# Side-chain changes in a minibinder against a WYL domain-containing protein

The target is a WYL domain-containing protein from Ectothiorhodospiraceae, possibly represented here by a single domain.

Target sequence: MDKSSFRENTRYAIALKDEKGKVRPANIYVYKLHDDFMVARFTDKSGTLHKIAYGDVTKIVKSTEVDPKARFFVPEILLAAKTWQGRTSMQAYGSSPRVGK

The site combines helical residues with neighbouring loops and is met by a helical minibinder of 85 residues.

Starting binder: SPLDEEQAKDLLNIKGITVDRLNAAESEEQKEKILTQLINIFKFLYHDFTPKNQKLFYDLVREITQMFSPSFVPVFEREYRKLVQ

Modelled complex:
Amino acid sequence: MDKSSFRENTRYAIALKDEKGKVRPANIYVYKLHDDFMVARFTDKSGTLHKIAYGDVTKIVKSTEVDPKARFFVPEILLAAKTWQGRTSMQAYGSSPRVGK
Amino acid sequence: SPLDEEQAKDLLNIKGITVDRLNAAESEEQKEKILTQLINIFKFLYHDFTPKNQKLFYDLVREITQMFSPSFVPVFEREYRKLVQ
Repeated sequence: MDKSSFRENTRYAIALKDEKGKVRPANIYVYKLHDDFMVARFTDKSGTLHKIAYGDVTKIVKSTEVDPKARFFVPEILLAAKTWQGRTSMQAYGSSPRVGK
Repeated sequence: SPLDEEQAKDLLNIKGITVDRLNAAESEEQKEKILTQLINIFKFLYHDFTPKNQKLFYDLVREITQMFSPSFVPVFEREYRKLVQ
């Protein structure tokens, strides 16, 4: 898919290609759209941030607006494109603690 | 230097968001989850910072942790030691 298929602060149920090329369902919350990738979290996992290439998304199954009061804010540096050069997720840098709301 | 100043602004943003979330927390468990996220942000970004801002970042995380959940300071110190070897 491409950048124009997505909106910031929106939840999506998608079909997502993994690093082995296998397509699996995923549920994401999109924080920031960049030219070739987005910064998002998996809503059914630990809540760490991930870099998701638009080319790895094969289908959008569902989109859901997020109430402004339910939005999860992150520091701006985590949204910057330069922060994600050579990186794919925050989990790559340490243990993934349990994240609660 | 311009890089030092830019990164100091990034640290202020991290501090502001984290302190606001900690002040809104309703339980010790919620505070610990927020501090765990802060420690993960620290581990993710630490090596991107200049030596001056690495010290400021360490001091920031330690101070916030001490203020909101002192028992979590050893957890942070352990992760810091792993990070710097």

Target residues are labelled as such, and all others belong to the binder. At the start, binder helices 1 and 2 cover the nonpolar target residues Pro75, Ile77 and Leu78, with salt bridges to target Lys82 and Arg87. All structures and effects on binding come from computation, not measurement. Each candidate is compared with its parent, the best design up to that point.

(1) The candidate carrying Asp10Gly/Phe49Trp is predicted to bind far less well than the parent. In helix 1, Gly10 gives up most of aspartate's contact with target Ile77, while the loop residue Trp49 still rests against it. The binder shifts, and Leu45 loses target Ile77. Glycine may destabilize the helix, but neither change is tested alone.

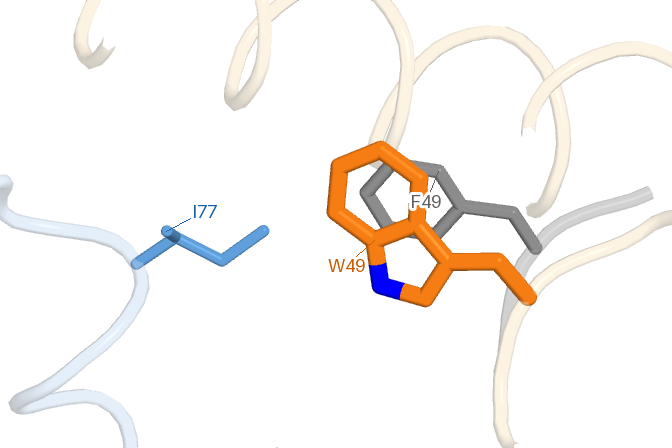
Phe49Trp beside target Ile77, with the old side chain in gray, the new one in orange and the target in blue. In every panel, a dashed line is a polar contact in that particular model; some don't hold up in repeat predictions, and the text doesn't count them.

(2) The model suggests that Leu45Val leaves affinity about where it was. Leu45, in helix 2, touches target Ile77 and Leu78, and the shorter valine keeps only the former. As the binder shifts, Phe44 gains target Ser89, which may compensate. The parent is retained.

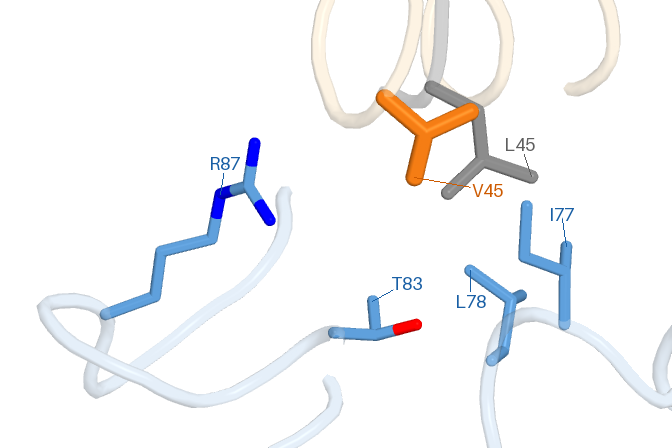
Leu45Val with target Ile77, Leu78, Thr83 and Arg87.

(3) There is reason to expect that Lys33Ile makes binding neither stronger nor weaker. Lys33, in helix 2, only grazes target Arg98 and Gly100, and isoleucine finds no lasting contact. There seems to be little to lose, and the change is not kept.

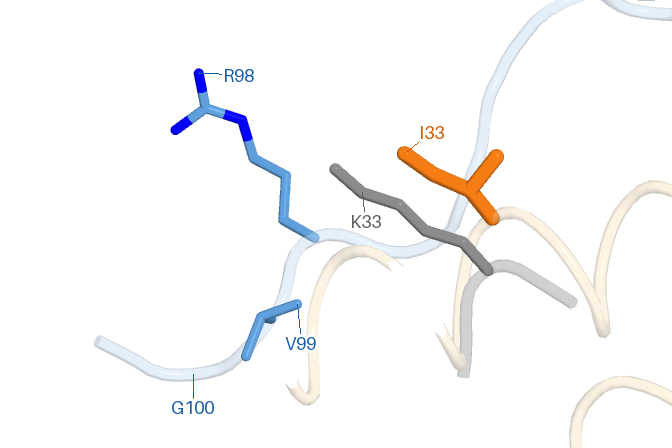
Lys33Ile with target Arg98, Val99 and Gly100.

(4) When Asp10Met is applied, binding is expected to weaken greatly. Methionine still lies against target Ile77, but Glu6 loses its salt bridge to target Lys82 and Arg21 leaves target Phe72. The local contact does not explain the drop, though aspartate's charge or size may help position helix 1.

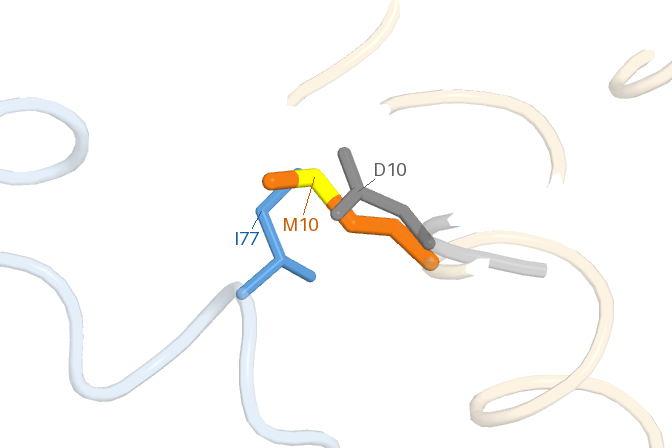
Asp10Met beside target Ile77.

(5) With Leu45Ile, the binder roughly matches the parent in predicted binding. Like valine, isoleucine keeps target Ile77 and loses target Leu78. The binder moves, bringing Gln37 and Ile41 against target Tyr93 and Arg21 from target Phe72 to target Val99. Position 45 appears to tolerate branched aliphatic residues, and leucine stays.

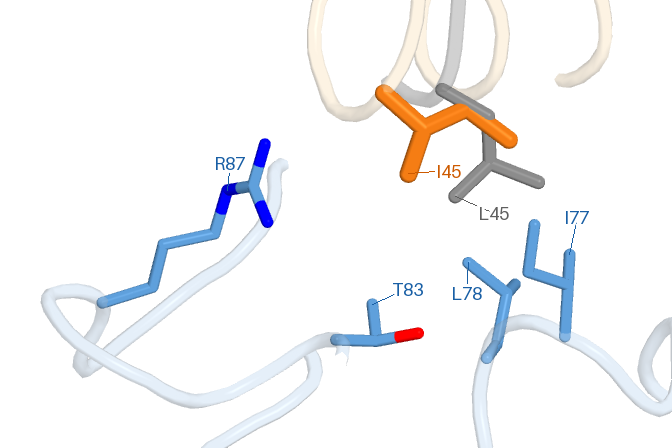
Leu45Ile with target Ile77, Leu78, Thr83 and Arg87.

(6) The model suggests that Gln37Tyr raises affinity. Glutamine in helix 2 scarcely reaches target Phe72, whereas tyrosine settles against target Pro97. The ring probably buries more of this loop's nonpolar surface, outweighing the loss of the salt bridge from Glu6 to target Lys82. This candidate becomes the parent.

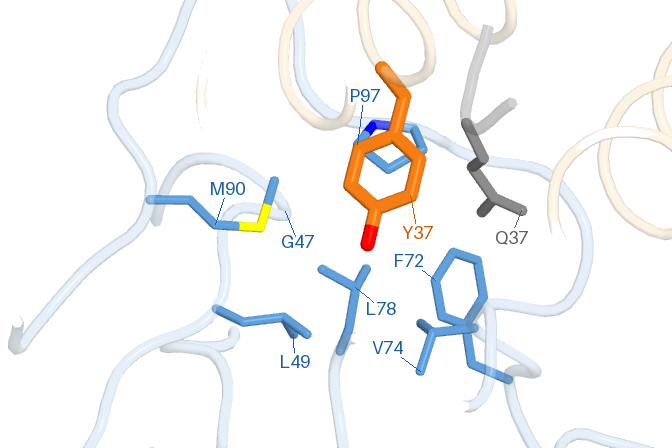
Gln37Tyr among target residues including Gly47, Phe72, Met90 and Pro97.

(7) There is reason to expect that Arg21Ile makes binding weaker. In this parent, Arg21 extends from helix 1 to target Val99, while isoleucine only brushes target Phe73. The shorter side chain probably lacks the reach, and added contacts from Glu6 to target Lys82 and Asn13 to target Glu76 do not make up for it.

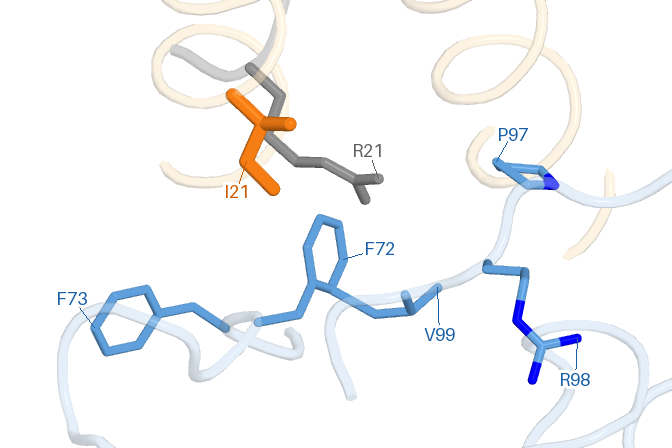
Arg21Ile near target Phe72, Phe73 and Val99.

(8) When Asp48Lys is applied, predicted binding weakens. Asp48, in helix 2, forms a salt bridge with target Arg87. Lysine still touches that arginine but sets one positive charge beside another. Repulsion in place of attraction is the likely cost, even though Glu6 regains target Lys82.

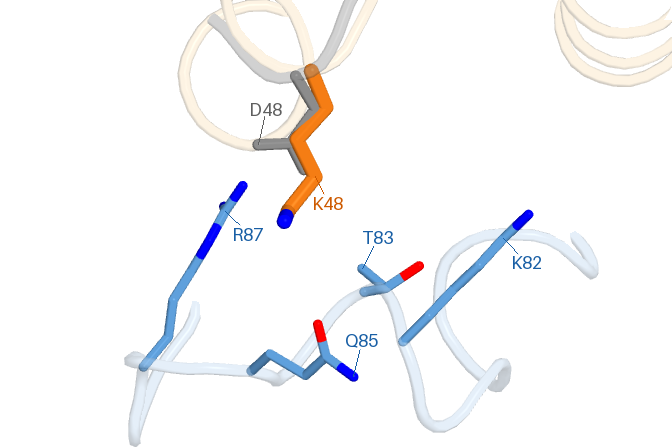
Asp48Lys with target Lys82, Thr83, Gln85 and Arg87.

(9) The candidate carrying Pro2Lys is predicted to bind about as well as the parent. Neither residue makes a persistent contact with the target from the start of helix 1, which fits the outcome. Proline is retained.

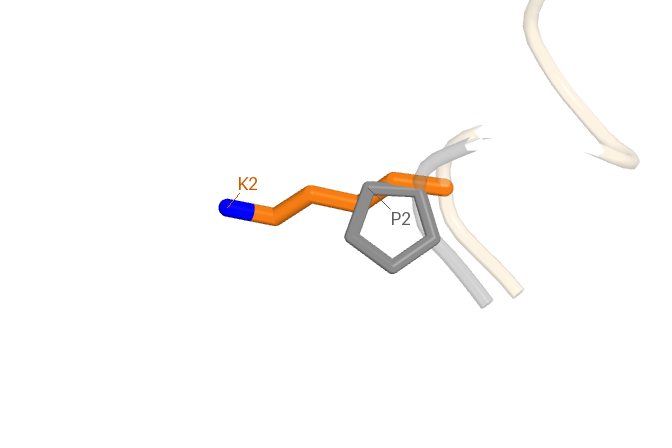
Pro2Lys, with no target residue close enough to draw.

(10) The model suggests that Asn40Ser leaves affinity higher than before. Asn40, in helix 2, lies against target Ala92 and Tyr93 and hydrogen-bonds to the latter's backbone. Serine keeps just the hydrogen bond, and Glu6 again pairs with target Lys82. A smaller polar group may fit this loop with less crowding. The change is carried forward.

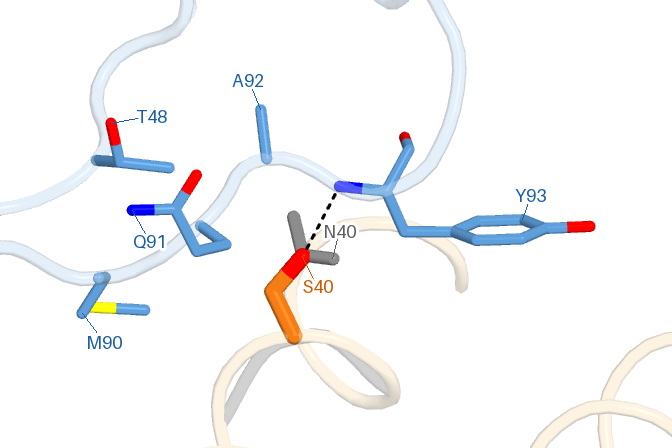
Asn40Ser near target Met90, Gln91, Ala92 and Tyr93.

(11) There is reason to expect that Arg21Leu makes binding much weaker. Arg21 now hydrogen-bonds to the backbone of target Phe73. Leucine's side chain cannot form that bond and holds no other stable contact. Together with the isoleucine result, this suggests a need for length and a polar tip.

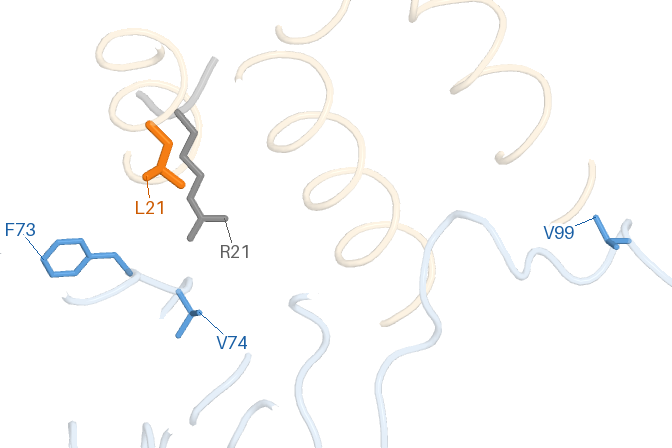
Arg21Leu with target Phe73, Val74 and Val99.

(12) When Tyr37Gly is applied, binding is expected to weaken sharply. In this parent the tyrosine touches target Gly47, Met90 and Val99, and glycine keeps none of them. The binder shifts, and Thr36, Ser40 and Val75 all lose target Tyr93. The ring thus seems both to fill space and to steady neighbouring contacts.

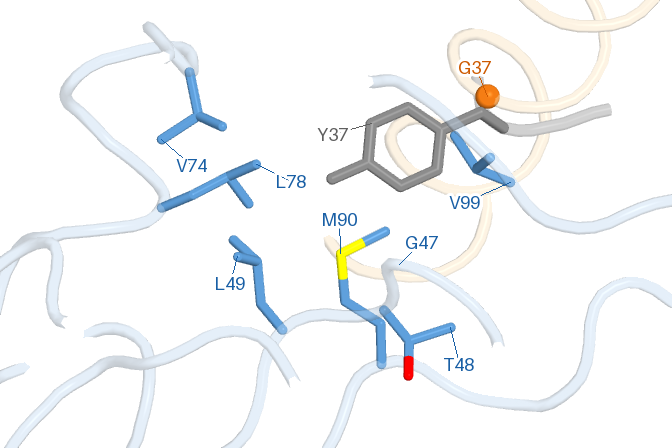
Tyr37Gly among target residues including Gly47, Met90 and Val99.

(13) With Ile14Phe/Arg21Val, the binder falls far below the parent in predicted binding. In the parent's helix 1, Ile14 rests on target Pro75 and Arg21 bonds to the backbone of target Phe73. The candidate cannot be placed reliably, so its contacts are unknown. Crowding by phenylalanine and loss of arginine's reach are both plausible.

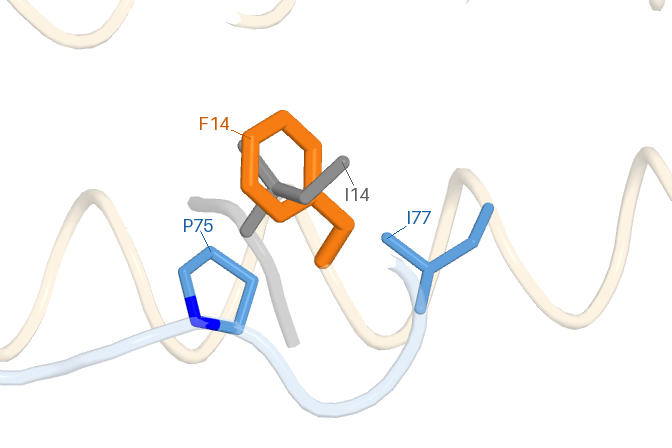
Ile14Phe with target Pro75 and Ile77.

(14) The model suggests that Phe44Asp leaves affinity far lower. Phe44, in helix 2, nestles among target Leu78, Thr83, Trp84, Arg87 and Met90, and its backbone hydrogen-bonds to that arginine. No dependable arrangement of the complex emerges with aspartate. A small charged group is probably unable to fill this largely nonpolar pocket and costly to bury there.

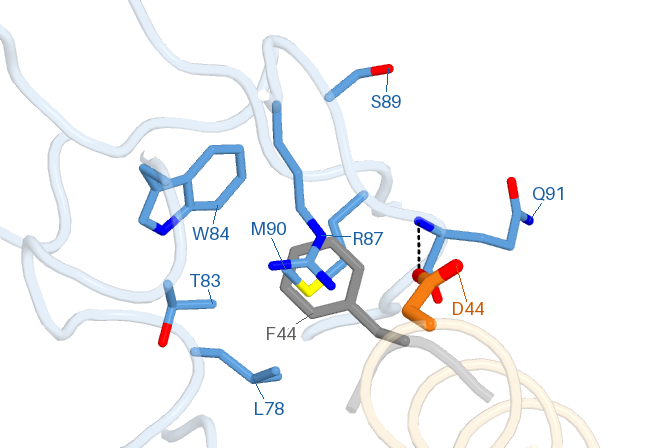
Phe44Asp among target Leu78, Thr83, Trp84, Arg87 and Met90.

(15) There is reason to expect that Asp10Leu/Phe49Leu makes binding much weaker. Both original residues touch target Ile77, and with the leucines the binder's placement becomes uncertain. The two effects cannot be separated, although the result agrees with the earlier candidates that replace Asp10.

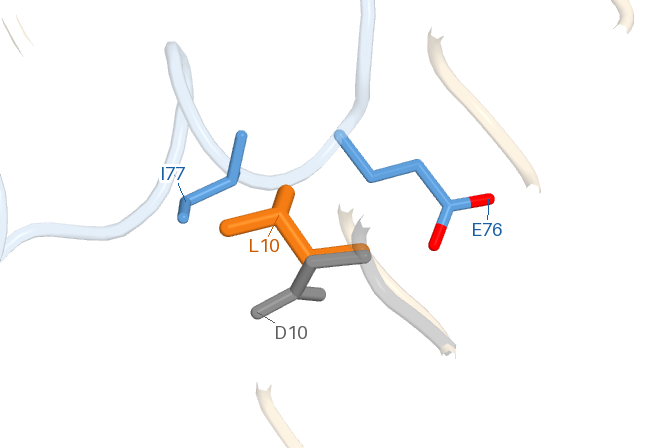
Asp10Leu, laid onto the parent's pose, with target Glu76 and Ile77.

(16) When Lys33Trp/Glu79Phe is applied, binding is expected to strengthen. Lys33 hardly reaches target Val99, whereas tryptophan lies against target Phe72 and Val99. In helix 4, Phe79 keeps glutamate's contact with target Tyr93, now between two aromatic residues, and elsewhere Ile41 gains target Met90. Either ring could bury more nonpolar surface, so neither takes sole credit. Both changes are carried forward.

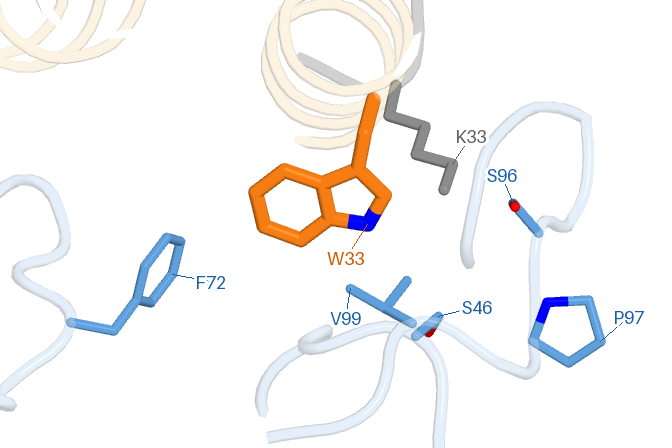
Lys33Trp near target Phe72, Pro97 and Val99.

(17) The candidate carrying Ile39Trp is predicted to perform much like the parent. Both side chains meet target Tyr93 from helix 2, but Val75 loses its own contact with that residue. The larger ring may simply trade one contact for another, and it is not kept.

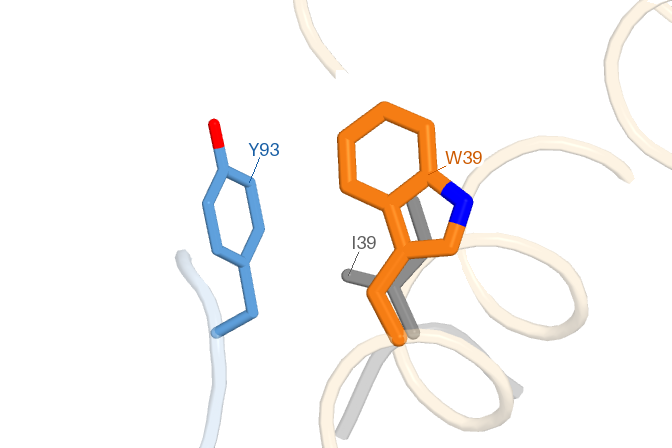
Ile39Trp beside target Tyr93.

(18) The model suggests that Asn13Glu leaves affinity essentially unchanged. Glutamate preserves the hydrogen bond from helix 1 to the backbone of target Glu76 and adds packing against target Pro75 and Glu76, while Arg21 bonds to the backbone of target Phe73. Bringing two acidic residues together may offset these gains. The parent stands.

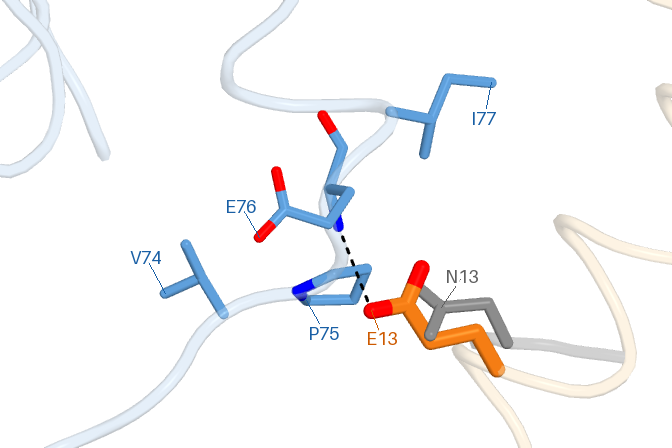
Asn13Glu with target Val74, Pro75, Glu76 and Ile77.

The best design overall is candidate 16, which carries Lys33Trp/Gln37Tyr/Asn40Ser/Glu79Phe. It is predicted to bind far better than the starting binder, and its interface is modelled with confidence.

Final binder: SPLDEEQAKDLLNIKGITVDRLNAAESEEQKEWILTYLISIFKFLYHDFTPKNQKLFYDLVREITQMFSPSFVPVFERFYRKLVQ

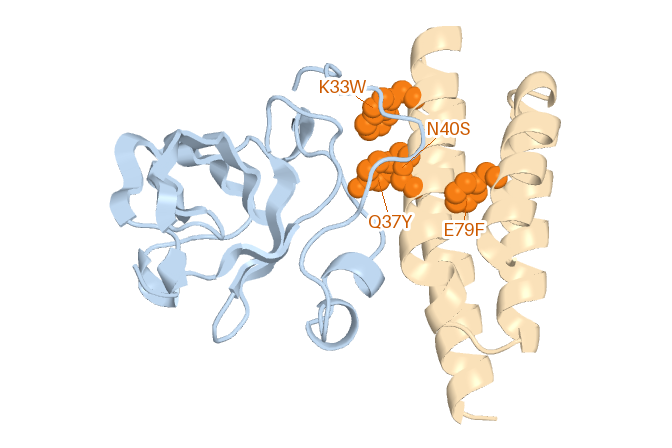
The final complex, with the target in pale blue, the binder in pale orange and the side chains that differ from the start as orange spheres.

The predictions favor an interface built around helix 2, with aromatic Phe44 in the pocket beside target Trp84 and Tyr37 against target Gly47, Phe72 and Met90. They also favor a small hydrogen-bonding residue at position 40, an acidic residue at 48 opposite target Arg87 and, as a pair, aromatic residues at 33 and 79. In helix 1, the long, polar Arg21 and the short, acidic Asp10 are preferred to every replacement tried. Nonpolar Ile14, Ile17, Ile41, Leu45 and Phe49 cover the patch formed by target Pro75, Ile77 and Leu78, with valine or isoleucine also tolerated at 45.

The predictions disfavor aspartate at 44, glycine at 37, a positive charge at 48, aliphatic residues at 21 and removal of Asp10. The salt bridge from Glu6 to target Lys82 appears dispensable, and neither extra bulk at 39 nor extra contact at 13 brings a predicted gain.